User: The target is uS9, a protein of the small ribosomal subunit, and the binder is a nanobody.

Target sequence: MAKDDRFIATGKRKRSVARVIILPGDGQISINDREIEEYFPRARHRTVVNSPLVATGYESNVNIKIRVHGGGISGQAGAVRHGIARALTEVDPELRPELKRRGFLTRDARAKERRKAGLKKARKRPQFSKR

Starting nanobody: QVQLVESGGGMVQPGGSLRLSCAASGFTFSFKDMSWVRRAPGKGPEWVSYIYLDGSEKIYADSVKGRFTISRDNAKNTLYLQMNSLKPEDTALYYCARSRGSSRTEFDYWGQGTQVTVSS

Modelled complex:
């Protein structure tokens, strides 16, 4: 993969700070040199980390390298989510409305989506803009 | 704004060849799997071929295996379909389609299409 295809963003939650690097790939996530299952053994934290990818359909299209520090594990998961969401807006600016609607672009995790479970029903979207 | 612009269609005799191109803009092309989909007169859409985001995996509908080759140039943000040994049943409007995730059957954007007509 070319170096020019990497995107970098910072995410924050409480005292936690995450530096997120996104590259094209098949869905591998590394956090402080560990697998996501190792770094976040609880499923609820993995769901938080994966939620921007699931919401946008990028689960299988990116590899993500993350450095996170500070705060507790829940805060770190939120910081990582925030950083992933910000980096995704650089990958594809068309993702910003969905990420914003879900509250993934703010540091405050309390701005969460009301129907995160219903997103698996995503449909083909027609080209909306004029020619 | 996501745009996909197909070109390279035309009229050819059976047995002929065409190369379709699709220019992509408004998104990072190298992060998206891509497909060609065609619509023959009076028929619904038919998936033709799929290519993984780095070009390493390619899949073809049985009806075009051995005759069509999908490819991409991520440096030029361009998707291609080389069509050889064309048959009248290949006559269709050909669309460049951006996959939703890794789906071969769900697409979130496609262009206006380029017409391919195979006739004597």
């Amino acid at each position: 993969m070319a170096k020019d295809d990497r995107f970098i963003a910072t995410g924050k939650r409480k005292r936690s700070v995450a530096r997120v690097i996104i590259l094209p790939g098949d869905g591998q996530i590394s956090i402080n040199d560990r697998e996501i299952e190792e770094y976040f053994p609880r499923a609820r934290h993995r769901t938080v980390v994966n939620s921007p990818l699931v919401a946008t359909g990028y689960e299988s299209n990116v590899n993500i390298k993350i450095r996170v520090h500070g705060g507790g594990i829940s805060g770190q998961a939120g910081a990582v989510r925030h950083g992933i969401a910000r980096a995704l807006t650089e990958v594809d600016p068309e993702l910003r409305p969905e990420l914003k609607r879900r509250g993934f672009l703010t540091r405050d995790a309390r701005a969460k989506e009301r129907r995160k479970a219903g997103l698996k029903k995503a449909r083909k979207r027609p080209q909306f803009s004029k020619r | 704004q996501v745009q996909l612009v197909e070109s390279g269609g035309g009229m050819v005799q059976p047995g002929g060849s065409l190369r379709l191109s699709c220019a992509a803009s408004g998104f990072t092309f190298s992060f998206k799997d891509m497909s060609w989909v065609r619509r023959a007169p009076g028929k619904g859409p038919e998936w033709v071929s799929y290519i993984y985001l780095d070009g390493s995996e390619k899949i073809y509908a049985d009806s075009v295996k051995g005759r069509f080759t999908i490819s991409r140039d991520n440096a030029k943000n361009t998707l291609y379909l080389q069509m050889n040994s064309l048959k009248p049943e290949d006559t269709a409007l050909y669309y460049c389609a951006r996959s939703r995730g890794s789906s071969r059957t769900e697409f979130d954007y496609w262009g206006q299409g380029t017409q391919v007509t195979v006739s004597s």

What is the site like?

Expert: It combines target strand residues F7, I22, L23, P24 and V62, helix residues T56, V91 and E94, and loop residues D5, G25, D26, G57, Y58, S60, N61 and D92. Numbering runs sequentially along each chain, without an antibody scheme. All structures and outcomes here are computed, not measured. Each variant is compared with the template, the best design so far.

User: What does F31->Y do in the binder's CDR1?

Expert: F31 nestles among target D5, F7, I22, L23, P24, V62 and V91, and its backbone hydrogen-bonds to N61. The mutation is predicted to diminish binding sharply, leaving no reliable pose. This mostly nonpolar pocket probably cannot accommodate the added hydroxyl.

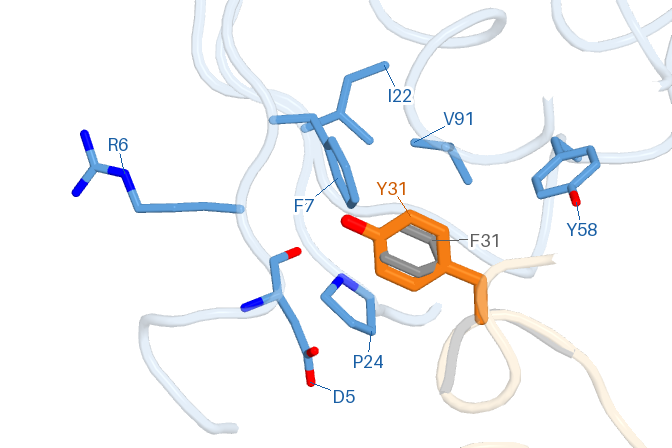
F31->Y overlaid on the template pose, with the old side chain gray, the new one orange, and target residues including F7, I22 and V91 blue. In every panel, a dashed line is a polar contact in that particular model; the discussion ignores those that don't recur across predictions.

User: And F31->L?

Expert: Replacing the same ring with leucine is strongly disfavored by the calculation. The binder cannot be placed with confidence, which suggests that the pocket needs phenylalanine's size and flat shape as well as its hydrophobicity.

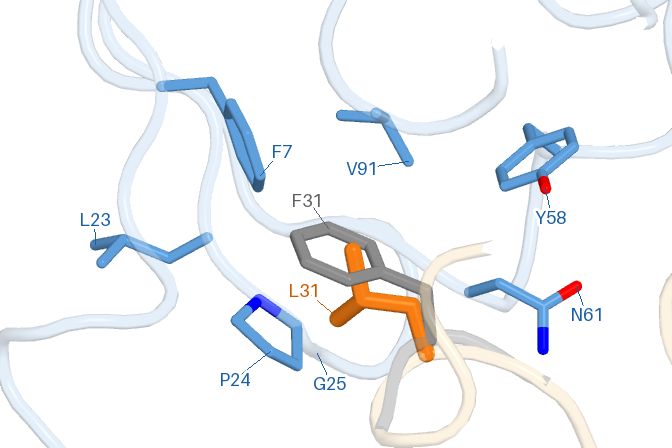
F31->L overlaid on the template pose, near target F7, L23, P24 and V91.

User: What about L53->N in CDR2?

Expert: L53 rests against target N61. With asparagine, the modelled interface deteriorates badly. No dependable pose emerges, but a nonpolar surface may be needed to cover this spot.

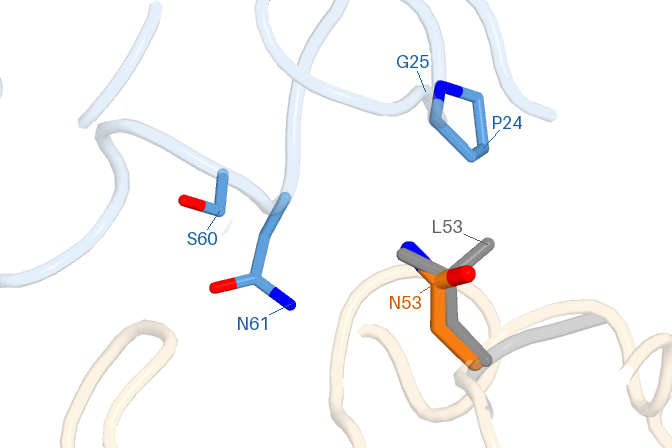
L53->N overlaid on the template pose, beside target P24, G25, S60 and N61.

User: Next door, how does Y52->D fare?

Expert: Y52 hydrogen-bonds to the backbone of target G25. Aspartate is predicted to diminish binding greatly, and the placement becomes uncertain. It is probably too short for that bond, and target D26 may repel it.

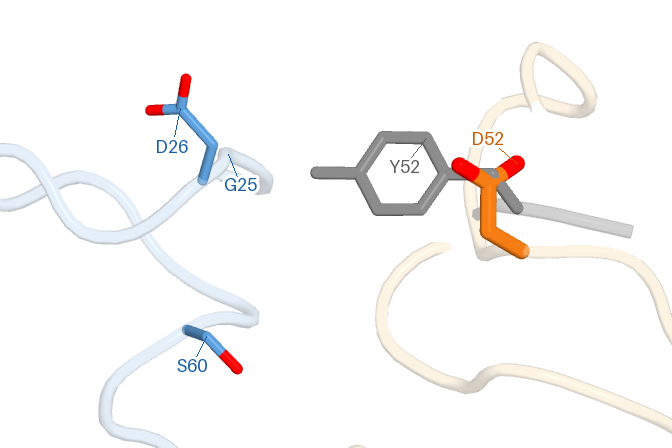
Y52->D with target G25, D26 and S60.

User: What happens with D33->N in CDR1?

Expert: D33 hydrogen-bonds to target N61. The modelled interface improves, and this variant becomes the template. N33 keeps the bond while the pose shifts. Binder T28 gains contact with target D5, binder K32 trades packing for a hydrogen bond to target Y58, and binder S102 bonds to target G57, backbone to backbone. Binder V2 leaves target E94. Shedding a negative charge may suit this acidic site.

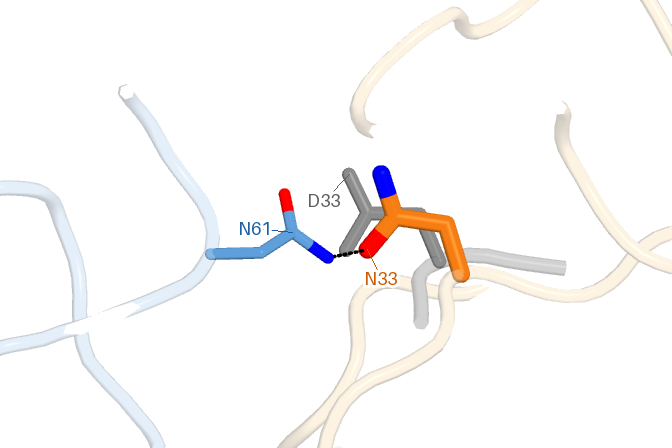
D33->N with target N61.

User: And K32->Q beside it?

Expert: K32 now hydrogen-bonds to target Y58. Predicted binding is essentially unchanged, so the template stays. Glutamine preserves that bond, though binder N33 loses its bond to target N61. Lysine's charge seems dispensable in this template.

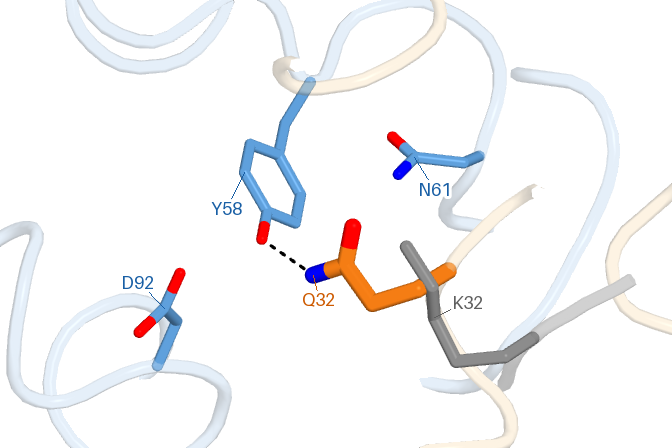
K32->Q with target Y58, N61 and D92.

User: What does S30->W do?

Expert: S30, in CDR1, hydrogen-bonds to target D5. The calculation heavily disfavors tryptophan and finds no convincing pose. The large ring removes the bonding hydroxyl and probably crowds the rim of the pocket.

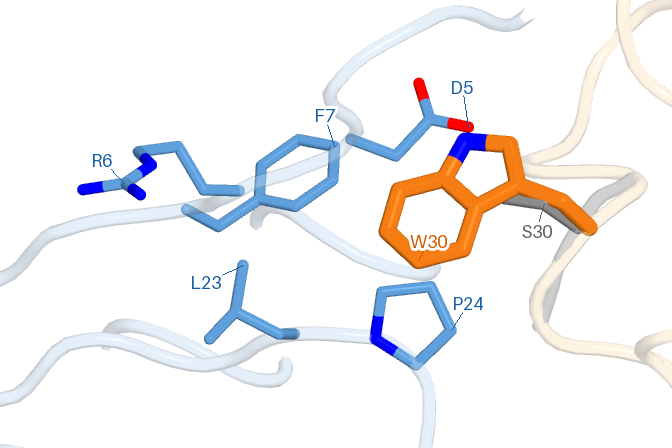
S30->W overlaid on the template pose, near target D5, F7 and P24.

User: How about K32->S?

Expert: This removes the lysine that bonds to target Y58. The calculation is about indifferent, and lysine is retained. In a shifted pose, serine only grazes target N61, which hydrogen-bonds to the backbone of binder G101 instead of to binder N33. That new bond may offset the losses.

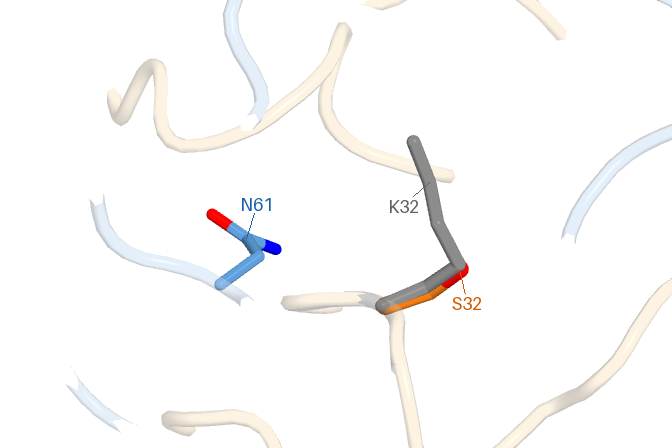
K32->S beside target N61, with the template overlaid on the new pose.

User: What about T28->D in CDR1?

Expert: T28 lies against target D5 and F7 and hydrogen-bonds to the backbone of V91. The modelled interface deteriorates severely, with no trustworthy pose. Aspartate cannot donate a hydrogen bond as the hydroxyl can, and target D5 probably repels it.

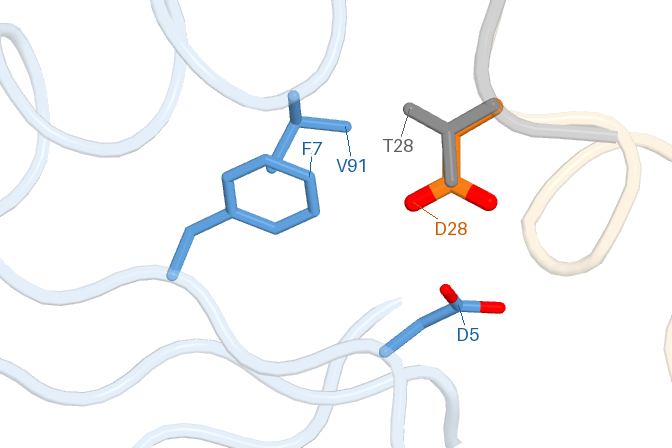
T28->D overlaid on the template pose, with target D5, F7 and V91.

User: What comes of T28->S + G101->V?

Expert: T28 has the contacts just described, while G101 in CDR3 only brushes target T56, G57, Y58 and N61. The pair is predicted to boost binding, and both mutations enter the template. S28 keeps the bond to target V91, and V101 packs against target G57, Y58 and N61. Binder R98 loses its salt bridge to target D92, binder S102 loses its bond to target G57, and binder D108 approaches the like-charged target E94. Valine plausibly fills spare space, but neither mutation can be credited alone.

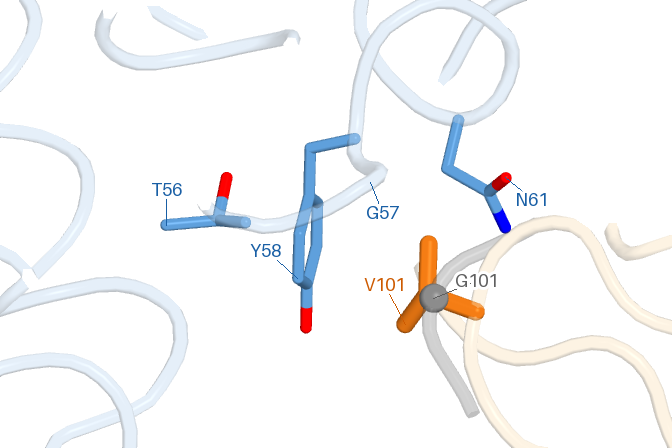
G101->V with target T56, G57, Y58 and N61.

User: How does F31->L behave on this template?

Expert: F31 still occupies the pocket around target F7, I22 and V91. Leucine is again predicted to diminish binding steeply, and no reliable pose results. The need for the ring appears to persist.

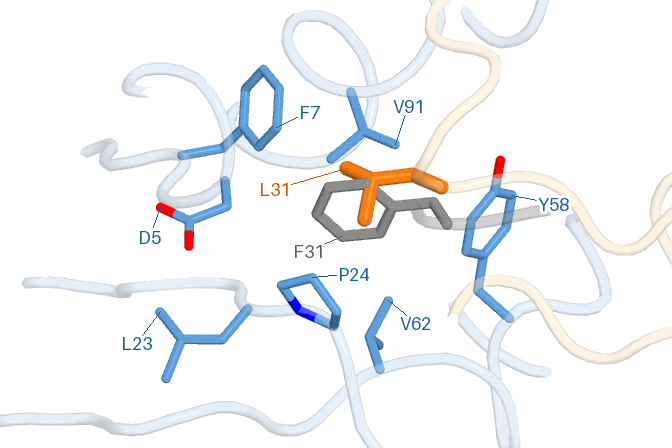
F31->L with target residues including F7, P24, V62 and V91.

User: And Y109->K in CDR3?

Expert: Y109 both packs against target E94 and hydrogen-bonds to it. The variant is disfavored by the calculation. Lysine forms a salt bridge with that glutamate, but a flexible charge pair apparently does not make up for tyrosine's ring and hydroxyl.

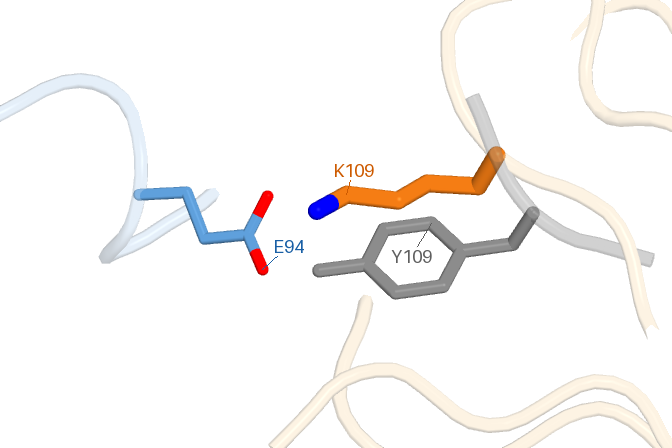
Y109->K with target E94.

User: What does K32->T do?

Expert: In this template, K32 has a salt bridge with target D92 as well as its bond to Y58. With threonine, the modelled interface deteriorates markedly. T32 makes no lasting contact, the pose shifts, binder R98 switches from target E94 to D92, and binder D108 moves away from target E94. Lysine's added salt bridge may explain why this position now seems less tolerant, although the earlier replacements are different residues.

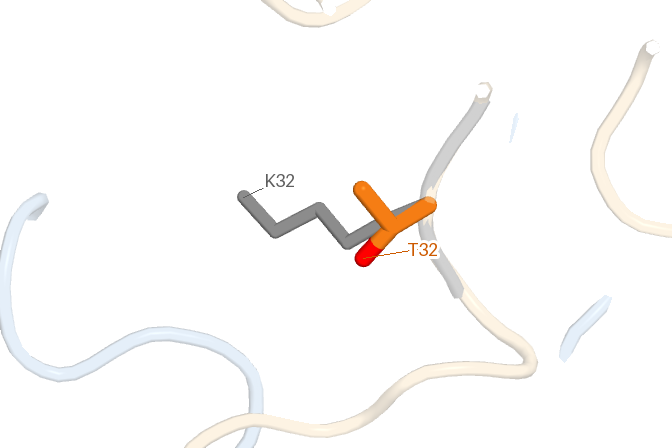
K32->T, with the template overlaid on the new pose.

User: What about K32->I + Y52->N?

Expert: K32 engages target Y58 and D92, while binder Y52 bonds to the backbones of target G25 and S60. The calculation strongly disfavors the pair. I32 merely rests on target Y58, and N52 finds no stable partner. As the pose shifts, binder S28 gains contacts with target V91, and target E94 meets binder V2 instead of R98 and D108. The lost polar bonds are the likely cost, but the two mutations' shares cannot be separated.

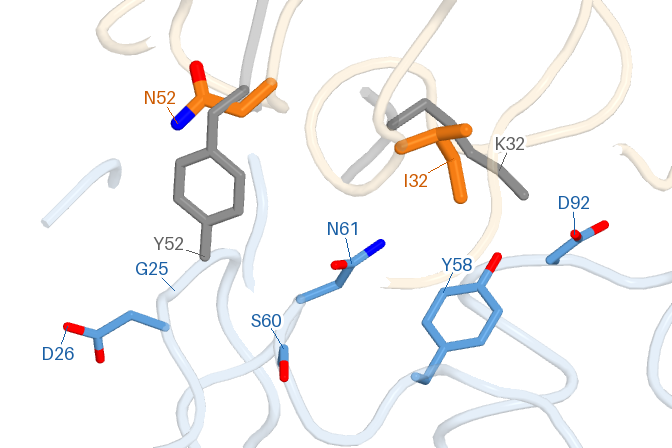
K32->I + Y52->N with target residues including G25, Y58, S60 and D92.

User: And K32->E?

Expert: This reverses the charge of the lysine that contacts target Y58 and D92. It is predicted to diminish binding drastically. No pose is dependable, and repulsion from target D92 is a likely cause.

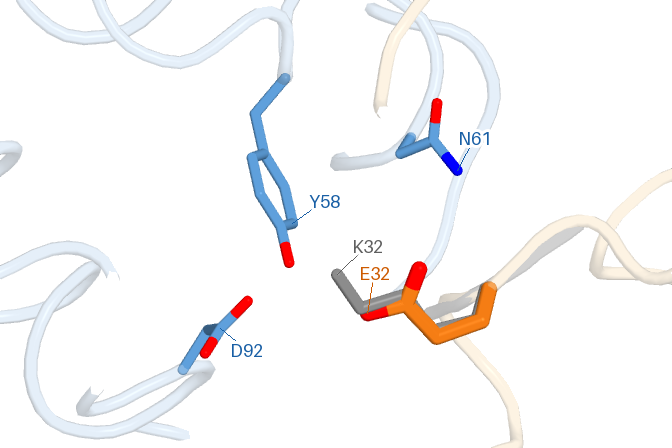
K32->E overlaid on the template pose, with target Y58, N61 and D92.

User: What happens with S99->N in CDR3?

Expert: S99 has no consistent contact with the target. The mutation is favored by the calculation and joins the template. N99 has no regular partner on the target either; the pose shifts, and binder N33 loses its bond to target N61. The contacts do not explain this gain.

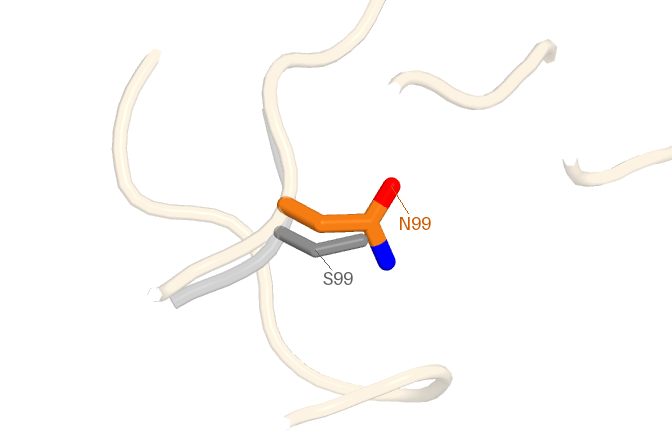
Close-up of S99->N in the binder.

User: How does Y52->R fare?

Expert: Y52 at this point hydrogen-bonds to the backbone of target S60. Arginine is predicted to boost binding and is carried forward. It bonds to the backbones of both target G25 and S60. The pose shifts, bringing binder L53 onto target P24, while binder F31 loses its backbone bond to target N61. Arginine's reach and multiple donor groups probably let it span backbone oxygens that aspartate and asparagine cannot.

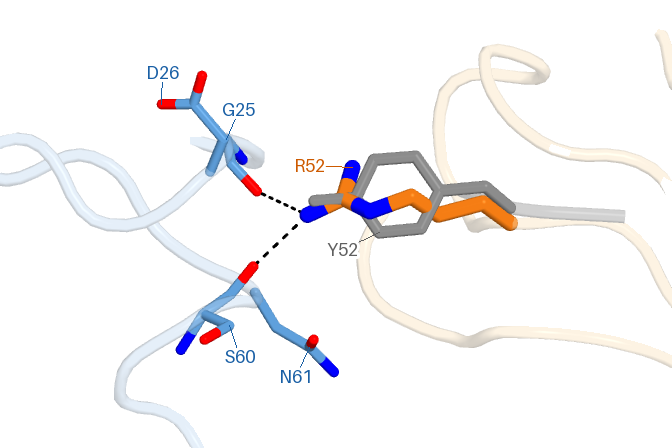
Y52->R with target G25, D26, S60 and N61.

User: Which design is best overall?

Expert: The one carrying T28->S + D33->N + Y52->R + S99->N + G101->V. The calculation strongly favors it over the start, and its interface is predicted with confidence.

Its sequence: QVQLVESGGGMVQPGGSLRLSCAASGFSFSFKNMSWVRRAPGKGPEWVSYIRLDGSEKIYADSVKGRFTISRDNAKNTLYLQMNSLKPEDTALYYCARNRVSSRTEFDYWGQGTQVTVSS

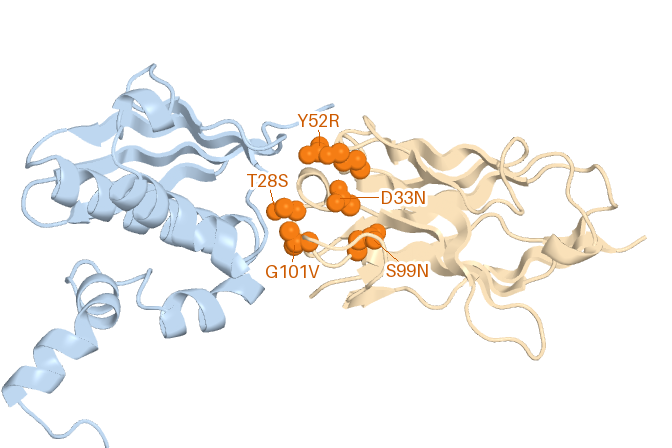
The whole final complex, with the target pale blue, the binder pale orange, and side chains that differ from the start as orange spheres.

User: What does this target want from a binder?

Expert: The predictions favor phenylalanine at binder position 31, filling the pocket lined by target F7, I22, L23, P24, V62 and V91. Neither tyrosine nor leucine substitutes. Beside it, they favor small hydroxyl side chains: serine or threonine at 28 for the backbone of target V91, and serine at 30 for target D5.

Around that core, the favored binder has lysine at 32 for target Y58 and D92, and a long hydrogen-bond donor at 52, preferably arginine, for the backbones of target G25 and S60. Nonpolar leucine at 53 covers target P24 and N61, and valine at 101, seen only together with S28, covers target G57 and Y58. Binder R98 and Y109 hold target E94. Asparagine is preferred at 33 and 99, although neither keeps a steady target contact in the final model.

The predictions argue against acidic residues at binder positions 28, 32, 33 and 52, a bulky ring at 30, asparagine at 53 and lysine at 109. They also argue against replacing binder K32 once it pairs with target D92, so tolerance seen in one template needs rechecking in the next.